# Side-chain substitutions in a minibinder against PurS

The target is phosphoribosylformylglycinamidine synthase subunit PurS from Verrucomicrobiota.

Target sequence: MKVKVVVMPKAAVLDPQGNAVRDAMRHLGMPEVRSVRIGKYMEIEVDGENGELESRLHGLCRDLLSNPVIEDYELQKAEVPSTPAFGVADKEQKSEVRSHKSEDRGQRSQVR

Starting binder sequence: MSPYERIREAYLRFLEETEGPDELAEKLREWAEKLYRIIRELIEEYPDLAPALEAWFERQVEEAKEWYDAYVRERREENQ

Predicted complex (target, then binder):
Amino acid sequence: MKVKVVVMPKAAVLDPQGNAVRDAMRHLGMPEVRSVRIGKYMEIEVDGENGELESRLHGLCRDLLSNPVIEDYELQKAEVPSTPAFGVADKEQKSEVRSHKSEDRGQRSQVR
Amino acid sequence: MSPYERIREAYLRFLEETEGPDELAEKLREWAEKLYRIIRELIEEYPDLAPALEAWFERQVEEAKEWYDAYVRERREENQ
């Protein structure tokens, strides 16, 4: 199983490293740069493929690979690109959708 | 120099630099303690990886401290 993990600062008020890069880009000739946000990208290969491995990987993303207080992470299986190089997105498909709605509690919205 | 001393000093410094009653500071200290424990267990099991694991820990707490300092500075300006 191959997965991609992106860790980004939360959309919070400040990203000091991004702000420093933004200012550097402005001084180097691009005053139009409004913002820069810097994160981490990891490609991870795991022997095996099952829901328990994915759950443990989420735990490591939370506990080792990111700081949940100030960062968010996104984990995706690197199986089939939905946007190929020429951008033919036949969105007619979503065969392997929501393979994890785990952080979604069961829809408990009670109306009445 | 002992590998545990390097991350122990970084951890204790982070606790001191984030000392305060602020809820976010408390969450950052809790996060740092958890990561410190994980890294220490990894170094005990895989001593050859200690330099890389120490660098990873130091980078994480340094980034958190920079964020926290910027956050505190911004809140002071908003409260004035």
């Amino acid at each position: 199983m191959k997965v991609k993990v992106v860790v980004m600062p939360k959309a919070a008020v400040l990203d000091p490293q991004g702000n420093a890069v933004r200012d550097a880009m402005r001084h180097l000739g691009m005053p139009e740069v409004r913002s820069v946000r810097i994160g981490k990208y990891m490609e991870i290969e795991v022997d095996g493929e099952n829901g328990e491995l994915e759950s443990r990987l989420h735990g490591l993303c939370r506990d080792l690979l990111s700081n949940p207080v100030i960062e968010d992470y996104e984990l995706q299986k690197a199986e089939v690109p939905s946007t190929p190089a020429f951008g033919v997105a036949d969105k007619e498909q979503k065969s392997e959708v929501r393979s994890h709605k785990s952080e979604d509690r069961g829809q408990r919205s009670q109306v009445r | 120099m002992s590998p545990y001393e390097r991350i122990r000093e970084a951890y204790l410094r982070f606790l001191e630099e984030t000392e305060g009653p602020d809820e976010l500071a408390e969450k950052l200290r809790e996060w740092a303690e958890k990561l410190y424990r994980i890294i220490r267990e990894l170094i005990e099991e895989y001593p050859d990886l200690a330099p890389a694991l120490e660098a990873w820990f130091e980078r994480q707490v340094e980034e958190a401290k920079e964020w926290y300092d910027a956050y505190v500075r911004e809140r002071r300006e908003e409260n004035q």

All structures and binding effects described here are computed, and none is measured.

## The contacts at target Lys40 and Asn67

Once Y4A/L24M/R59F is introduced, the binder is predicted to grip the target more tightly than the starting design does. In binder helix 3, Arg59 has no stable target contact, whereas Phe59 rests against target Lys40. An aromatic ring can cover a lysine's aliphatic stem without adding a nearby positive charge, which may explain the gain, although the substitutions are not separated. Binder Met24 only grazes target Val69, and position 4 stays out of contact. Binder Gln60 loses its hydrogen bond to Lys40, and binder Lys34 no longer sits near the similarly charged target Arg62. This variant becomes the baseline.

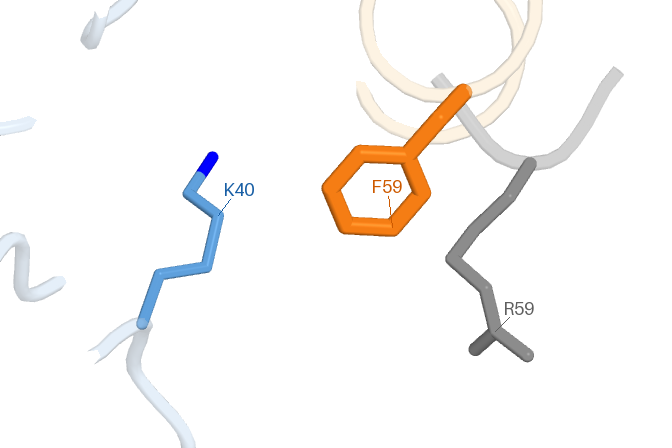
R59F beside target Lys40, with the old side chain in gray, the new one in orange and the target in blue. In every panel, a dashed line is a polar contact in that particular model; the text counts only contacts that most of the models share.

For L28M/W31Q, in helix 2, the prediction is much worse than the baseline. Binder Met28 keeps the leucine's contact with target Val69, while Gln31 touches target Asn67, as Trp31 does, and also Pro68. The contacts alone do not explain the drop, but exchanging a broad indole for a small polar amide probably buries less surface. Neither substitution is kept.

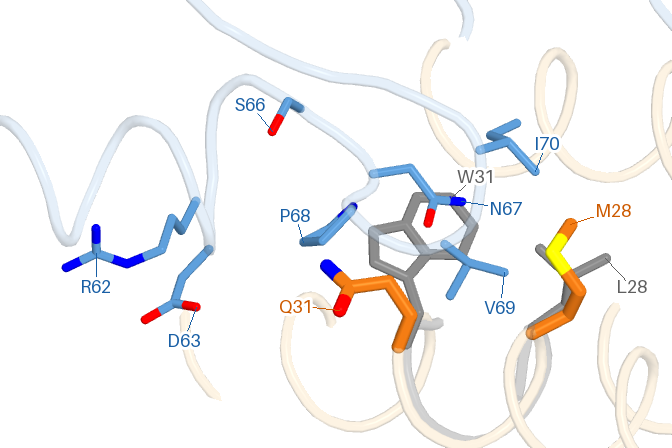
W31Q and L28M with target residues including Asn67, Pro68 and Val69.

## The inner face of helix 3

Against the target, Q60Y/E63W/A70Y is predicted to perform far worse than the baseline. Binder Tyr60 replaces glancing contacts with packing against target Lys40, Leu65 and Ser66, plus a hydrogen bond to the Leu65 backbone. Binder Trp63 gives up the glutamate's salt bridge to Lys40, instead touching target Gln17 and hydrogen bonding to Glu71. Binder Tyr70 extends the alanine's contact with target Pro16 to Leu14 and Asn19. Despite these additions, so much aromatic bulk may fit poorly on one helix face, and the variant is dropped.

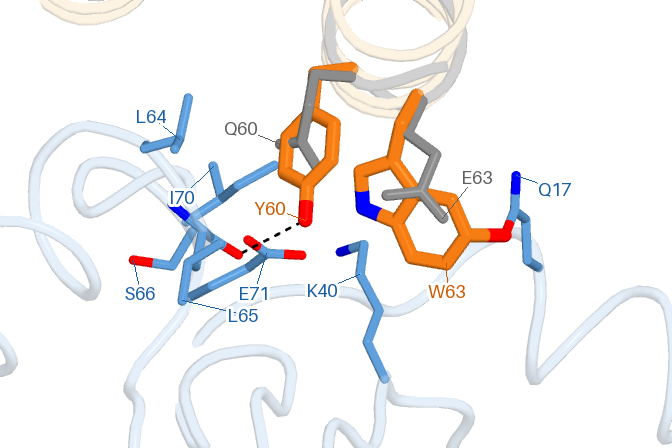
Q60Y and E63W with target residues including Gln17, Lys40, Leu65 and Glu71.

With E41V/E63D, predicted affinity decreases relative to the baseline. Binder position 41 has no stable contact in either form. The shorter Asp63 loses the salt bridge to target Lys40 yet stays near the negative Glu71, so it plausibly keeps the repulsion without the compensating attraction. Binder Lys34 also loses its salt bridge and packing with target Asp63. The baseline stands.

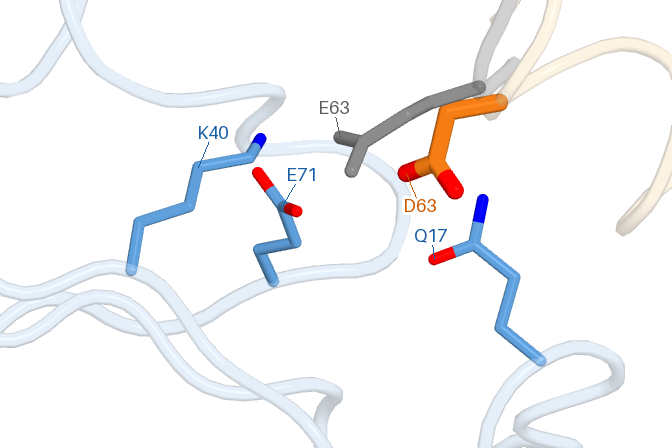
E63D with target Gln17, Lys40 and Glu71.

Once I38M/A64E is made, the modelled grip is much looser than that of the baseline. Binder Met38 adds target Leu64 to the isoleucine's contact with Asp63, while binder Trp56 gains packing with Leu64 and Lys34 loses it with Asp63. Binder Ala64 only brushes target Asn67 and Ile70. Its replacement presses against both and hydrogen bonds to Asn67, but puts a carboxylate near target Glu71. Burying that charge beside another acid is a likely cost, and the pair is discarded.

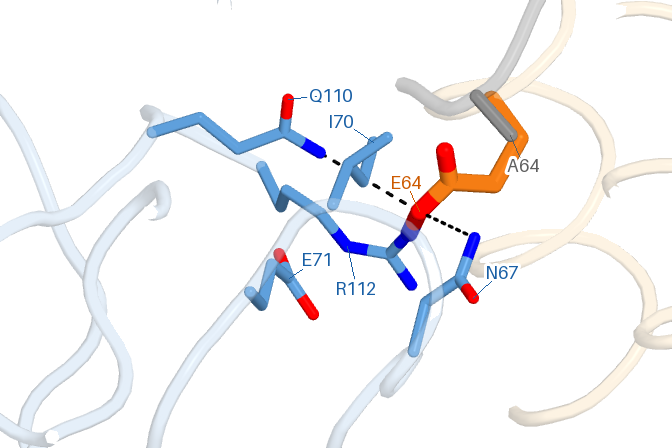
A64E with target residues including Asn67, Ile70 and Glu71.

## The target segment from Asp63 to Val69

The computed verdict on K27P/K34E/L35Y is far worse than the baseline. Binder Pro27 retains little of the lysine's contact with target Val69, and proline tends to disrupt a helix. Binder Glu34 forfeits the salt bridge to target Asp63. Binder Tyr35 keeps the leucine's contact with target Leu64, adding Asp63 and a hydrogen bond to the Leu64 backbone, while Trp31 gains Val69. The proline and the charge reversal are both plausible causes, and nothing is carried forward.

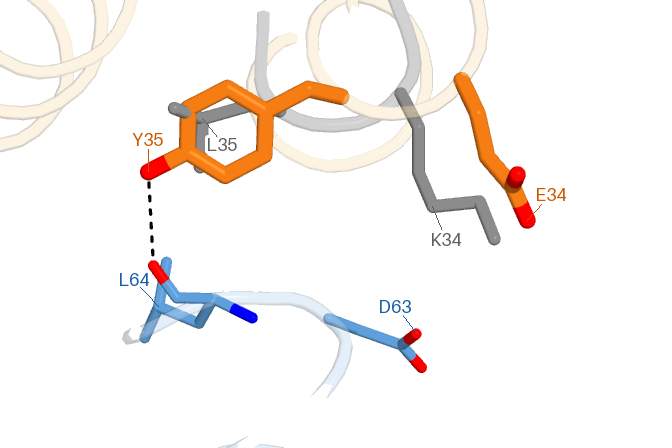
L35Y and K34E beside target Asp63 and Leu64.

The W31L/L35F/E74Y variant is expected to perform far worse than the baseline. In the baseline, binder Trp31, Leu35 and Glu74 touch target Asn67, Leu64 and Leu14, respectively. The variant cannot be placed reliably on the target, so its contacts offer no explanation. Shrinking one helix 2 side chain while enlarging its neighbor may spoil the shape of that face. The baseline is unchanged.

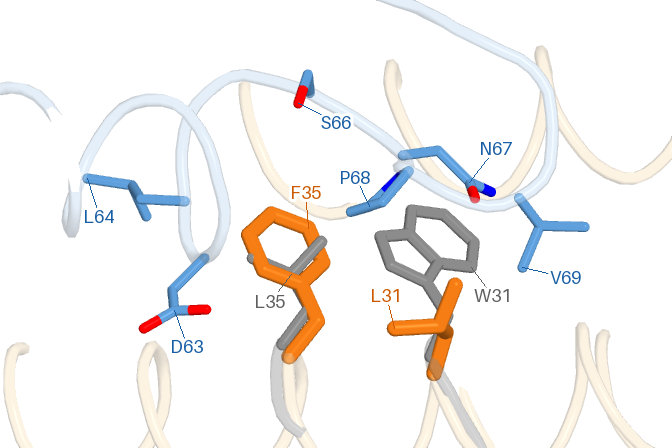
W31L and L35F with target residues including Leu64 and Asn67.

Substituting W31F/W56F lowers predicted affinity relative to the baseline. Binder Phe31 still meets target Asn67 and adds Pro68. In helix 3, binder Trp56 lies against target Leu65 and hydrogen bonds to the Leu64 backbone, whereas Phe56 only leans on Leu64. Phenylalanine lacks the indole NH, suggesting that aromatic character alone is insufficient at one or both sites. Both tryptophans stay.

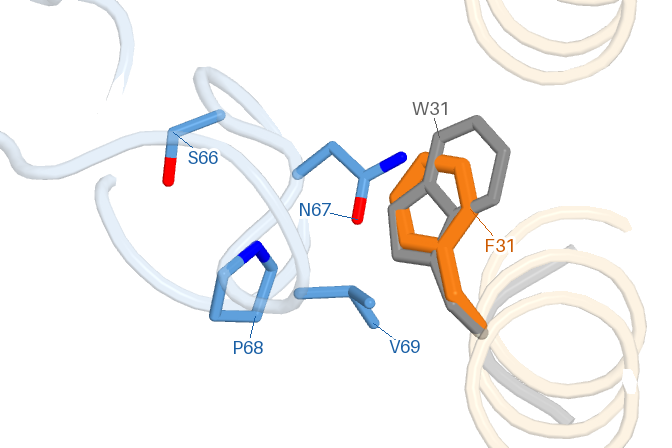
W31F with target Ser66, Asn67, Pro68 and Val69.

## The two tryptophans of helix 3

With K34S/E63R/W67L in place, the binder is predicted to hold the target more loosely than the baseline does. Binder Ser34 loses the salt bridge to target Asp63. Binder Arg63 trades target Lys40 for a salt bridge with Asp15 and hydrogen bonds to Gln17 and the Ile38 backbone. Binder Trp67 nestles among target Val13, Leu14, Pro16 and Ile70 and hydrogen bonds to the Leu14 backbone. Leu67 loses both interactions with Leu14, although binder Ala70 now touches that residue. The new polar contacts apparently fail to offset the losses, and the variant is set aside.

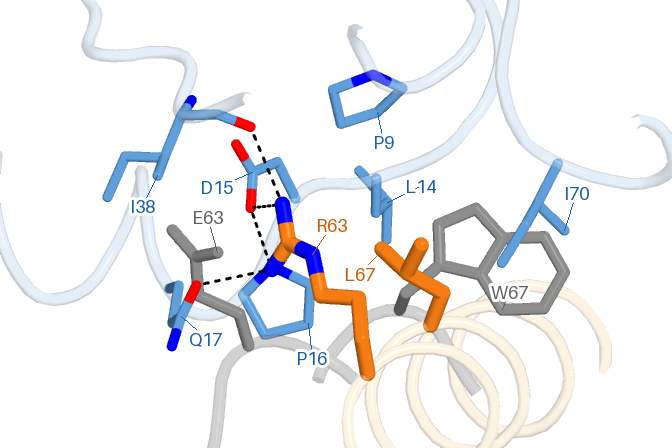
W67L and E63R with target residues including Leu14, Asp15, Pro16 and Gln17.

For Y11L/W67H, the predicted effect is neutral. Binder position 11, in helix 1, has no stable target contact before or after. Binder His67 loses packing with target Val13 and Leu14 but keeps Pro16, Ile70 and the hydrogen bond to the Leu14 backbone. A smaller ring that can still donate a hydrogen bond therefore seems adequate. The baseline is retained.

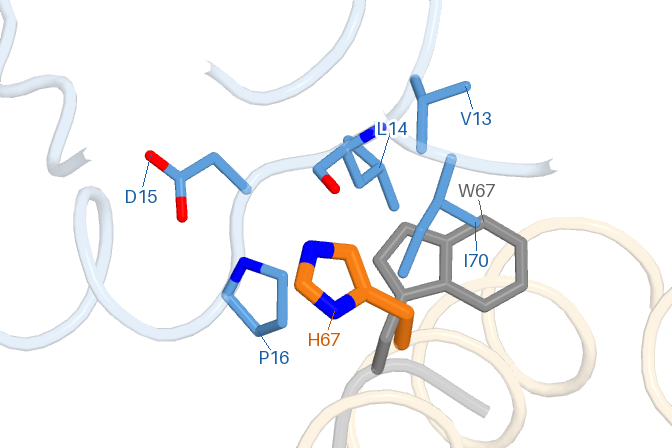
W67H with target residues including Leu14, Pro16 and Ile70.

In the calculation, L28Q/W56Q performs far worse than the baseline. Binder Gln28 remains against target Val69 and adds a hydrogen bond to Asn67. Binder Gln56 merely skims target Leu64, losing the tryptophan's backbone hydrogen bond and its contact with Leu65. Binder Gln60 now bonds to the Leu64 backbone, and Trp31 reaches target Pro68. These additions probably cannot replace the burial of large nonpolar side chains, and neither glutamine is adopted.

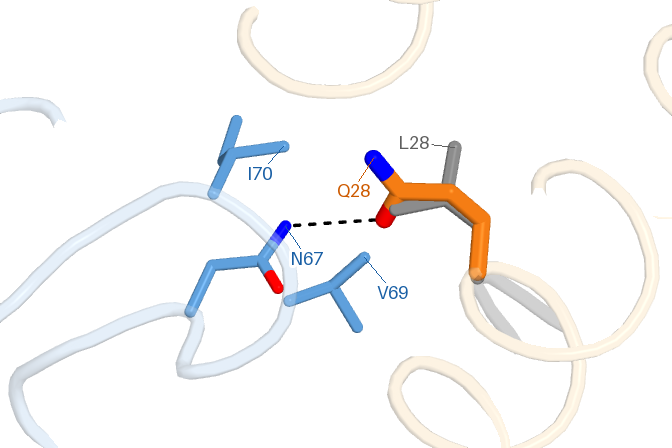
L28Q with target Asn67, Val69 and Ile70.

## The surface of helix 2 and the patch around target Pro16

With E45L/E66Y, computed affinity increases relative to the baseline. Binder position 45, in helix 2, makes no stable contact with either side chain. In helix 3, Glu66 scarcely reaches target Pro16 and Gln17, whereas Tyr66 lies against both. Aromatic rings pack well with proline, making this a reasonable source of the gain, though an indirect effect of Leu45 or of removing negative charge remains possible. This variant becomes the baseline.

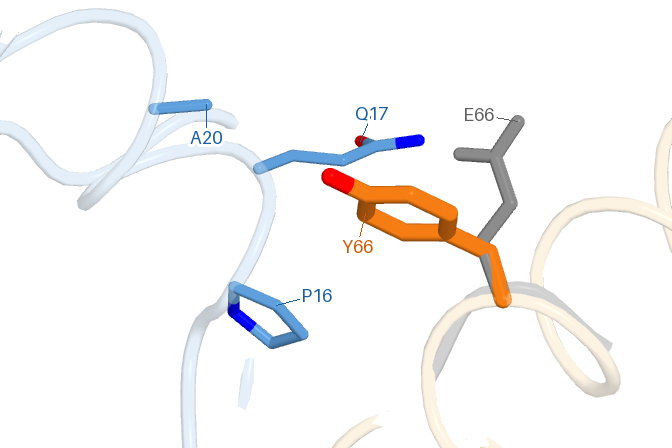
E66Y with target Pro16, Gln17 and Ala20.

Once A25G/E30G is made, the predicted grip is about as tight as that of the baseline. Neither helix 2 position has a stable target contact before or after, which fits the result. Glycine generally destabilizes helices, but no binding penalty is evident in the model. The substitutions are not kept.

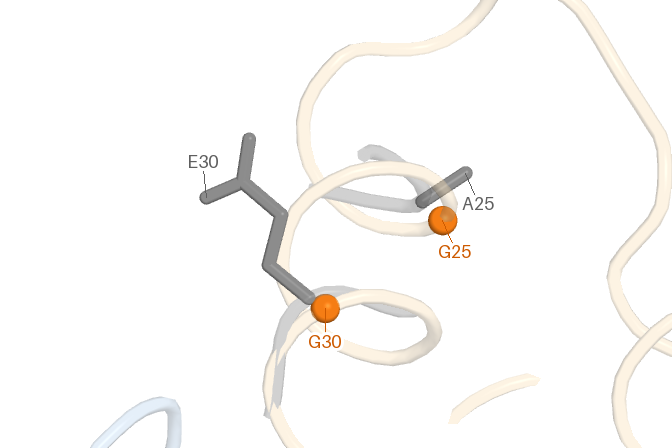
A25G and E30G, with no target residue close enough to be drawn.

For K27A/E63T/W67F, the prediction is worse than the baseline. Binder Ala27 still touches target Val69. Binder Thr63 loses both the salt bridge to target Lys40 and the proximity to Glu71, and only grazes Gln17 and Ile70. Binder Phe67 loses the hydrogen bond to the target Leu14 backbone but keeps the tryptophan's packing partners and adds Pro9 and Asp15, while Ala70 gains Leu14. These contacts do not single out a cause, and the variant is dropped.

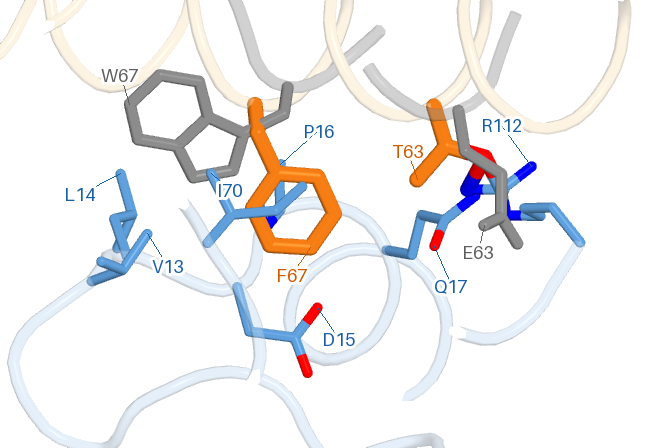
W67F and E63T with target residues including Leu14, Pro16, Gln17 and Ile70.

Against the target, P21E/W67F is predicted to perform on par with the baseline. Binder position 21 lies in a loop and has no stable contact in either form. Phe67 again trades the backbone hydrogen bond for wider packing, and binder Tyr66 loses touch with target Pro16. That hydrogen bond thus appears dispensable when a ring fills the site, so W67F alone is unlikely to explain the preceding decline. The baseline stands.

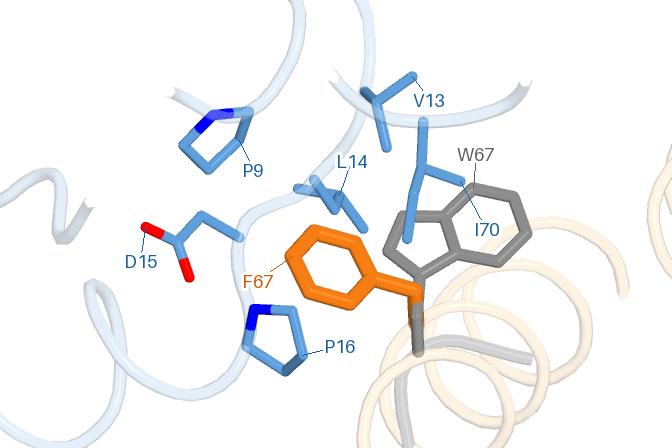
W67F with target residues including Pro9, Val13, Leu14, Pro16 and Ile70.

With E63T/Y66E/W67F, predicted affinity roughly matches the baseline. Binder Thr63 again lacks the salt bridge, and Phe67 packs as before. Binder Glu66 replaces the tyrosine's packing against target Pro16 and Gln17 with a hydrogen bond to Gln17. Neither the salt bridge nor Tyr66 therefore seems essential in this combination. The earlier decline with E63T/W67F may reflect K27A or the different residue at position 66. This variant is not adopted.

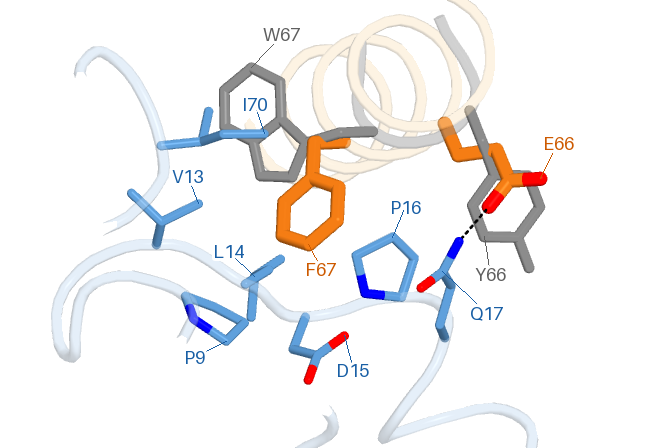
W67F and Y66E with target residues including Leu14, Pro16, Gln17 and Ile70.

## What the predictions favor at this site

The best design carries Y4A/L24M/E45L/R59F/E66Y. It is predicted to bind far better than the starting design, and its modelled interface is confident.

Final binder sequence: MSPAERIREAYLRFLEETEGPDEMAEKLREWAEKLYRIIRELIELYPDLAPALEAWFEFQVEEAKYWYDAYVRERREENQ

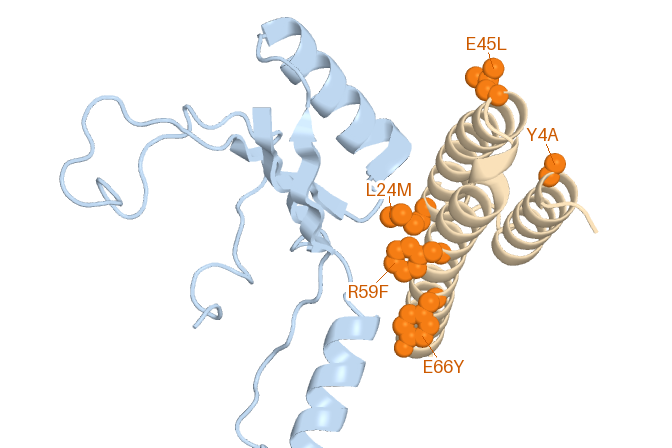
The final complex, with the target in pale blue, the binder in pale orange and side chains that differ from the start as orange spheres.

The predictions favor a largely nonpolar binder face along the target segment from Asp63 to Val69. Binder Leu28 and Lys27 meet Val69, Trp31 covers Asn67, Leu35 and Ile38 meet Leu64 and Asp63, and Trp56 contacts Leu65 while hydrogen bonding to the Leu64 backbone. Every variant that replaces Leu28, Trp31, Leu35 or Trp56 fares worse, although always with other substitutions present.

At target Val13, Leu14, Pro16 and Ile70, the predictions favor a ring at binder position 67, with tryptophan, phenylalanine and histidine all tolerated. Binder Ala70 and Glu74 flank this patch. Aromatic residues at binder positions 59 and 66, against target Lys40 and Pro16/Gln17, accompany the predicted gains, though neither is tested alone. Binder Glu63 pairs usefully with Lys40 but can give way to threonine in at least one setting.

The predictions argue against an acid at binder position 64, a shortened acid at 63, proline or charge reversal on the contact face of helix 2, and several bulky additions at once around positions 60, 63 and 70. They also give no reason to trade established nonpolar packing for extra hydrogen bonds.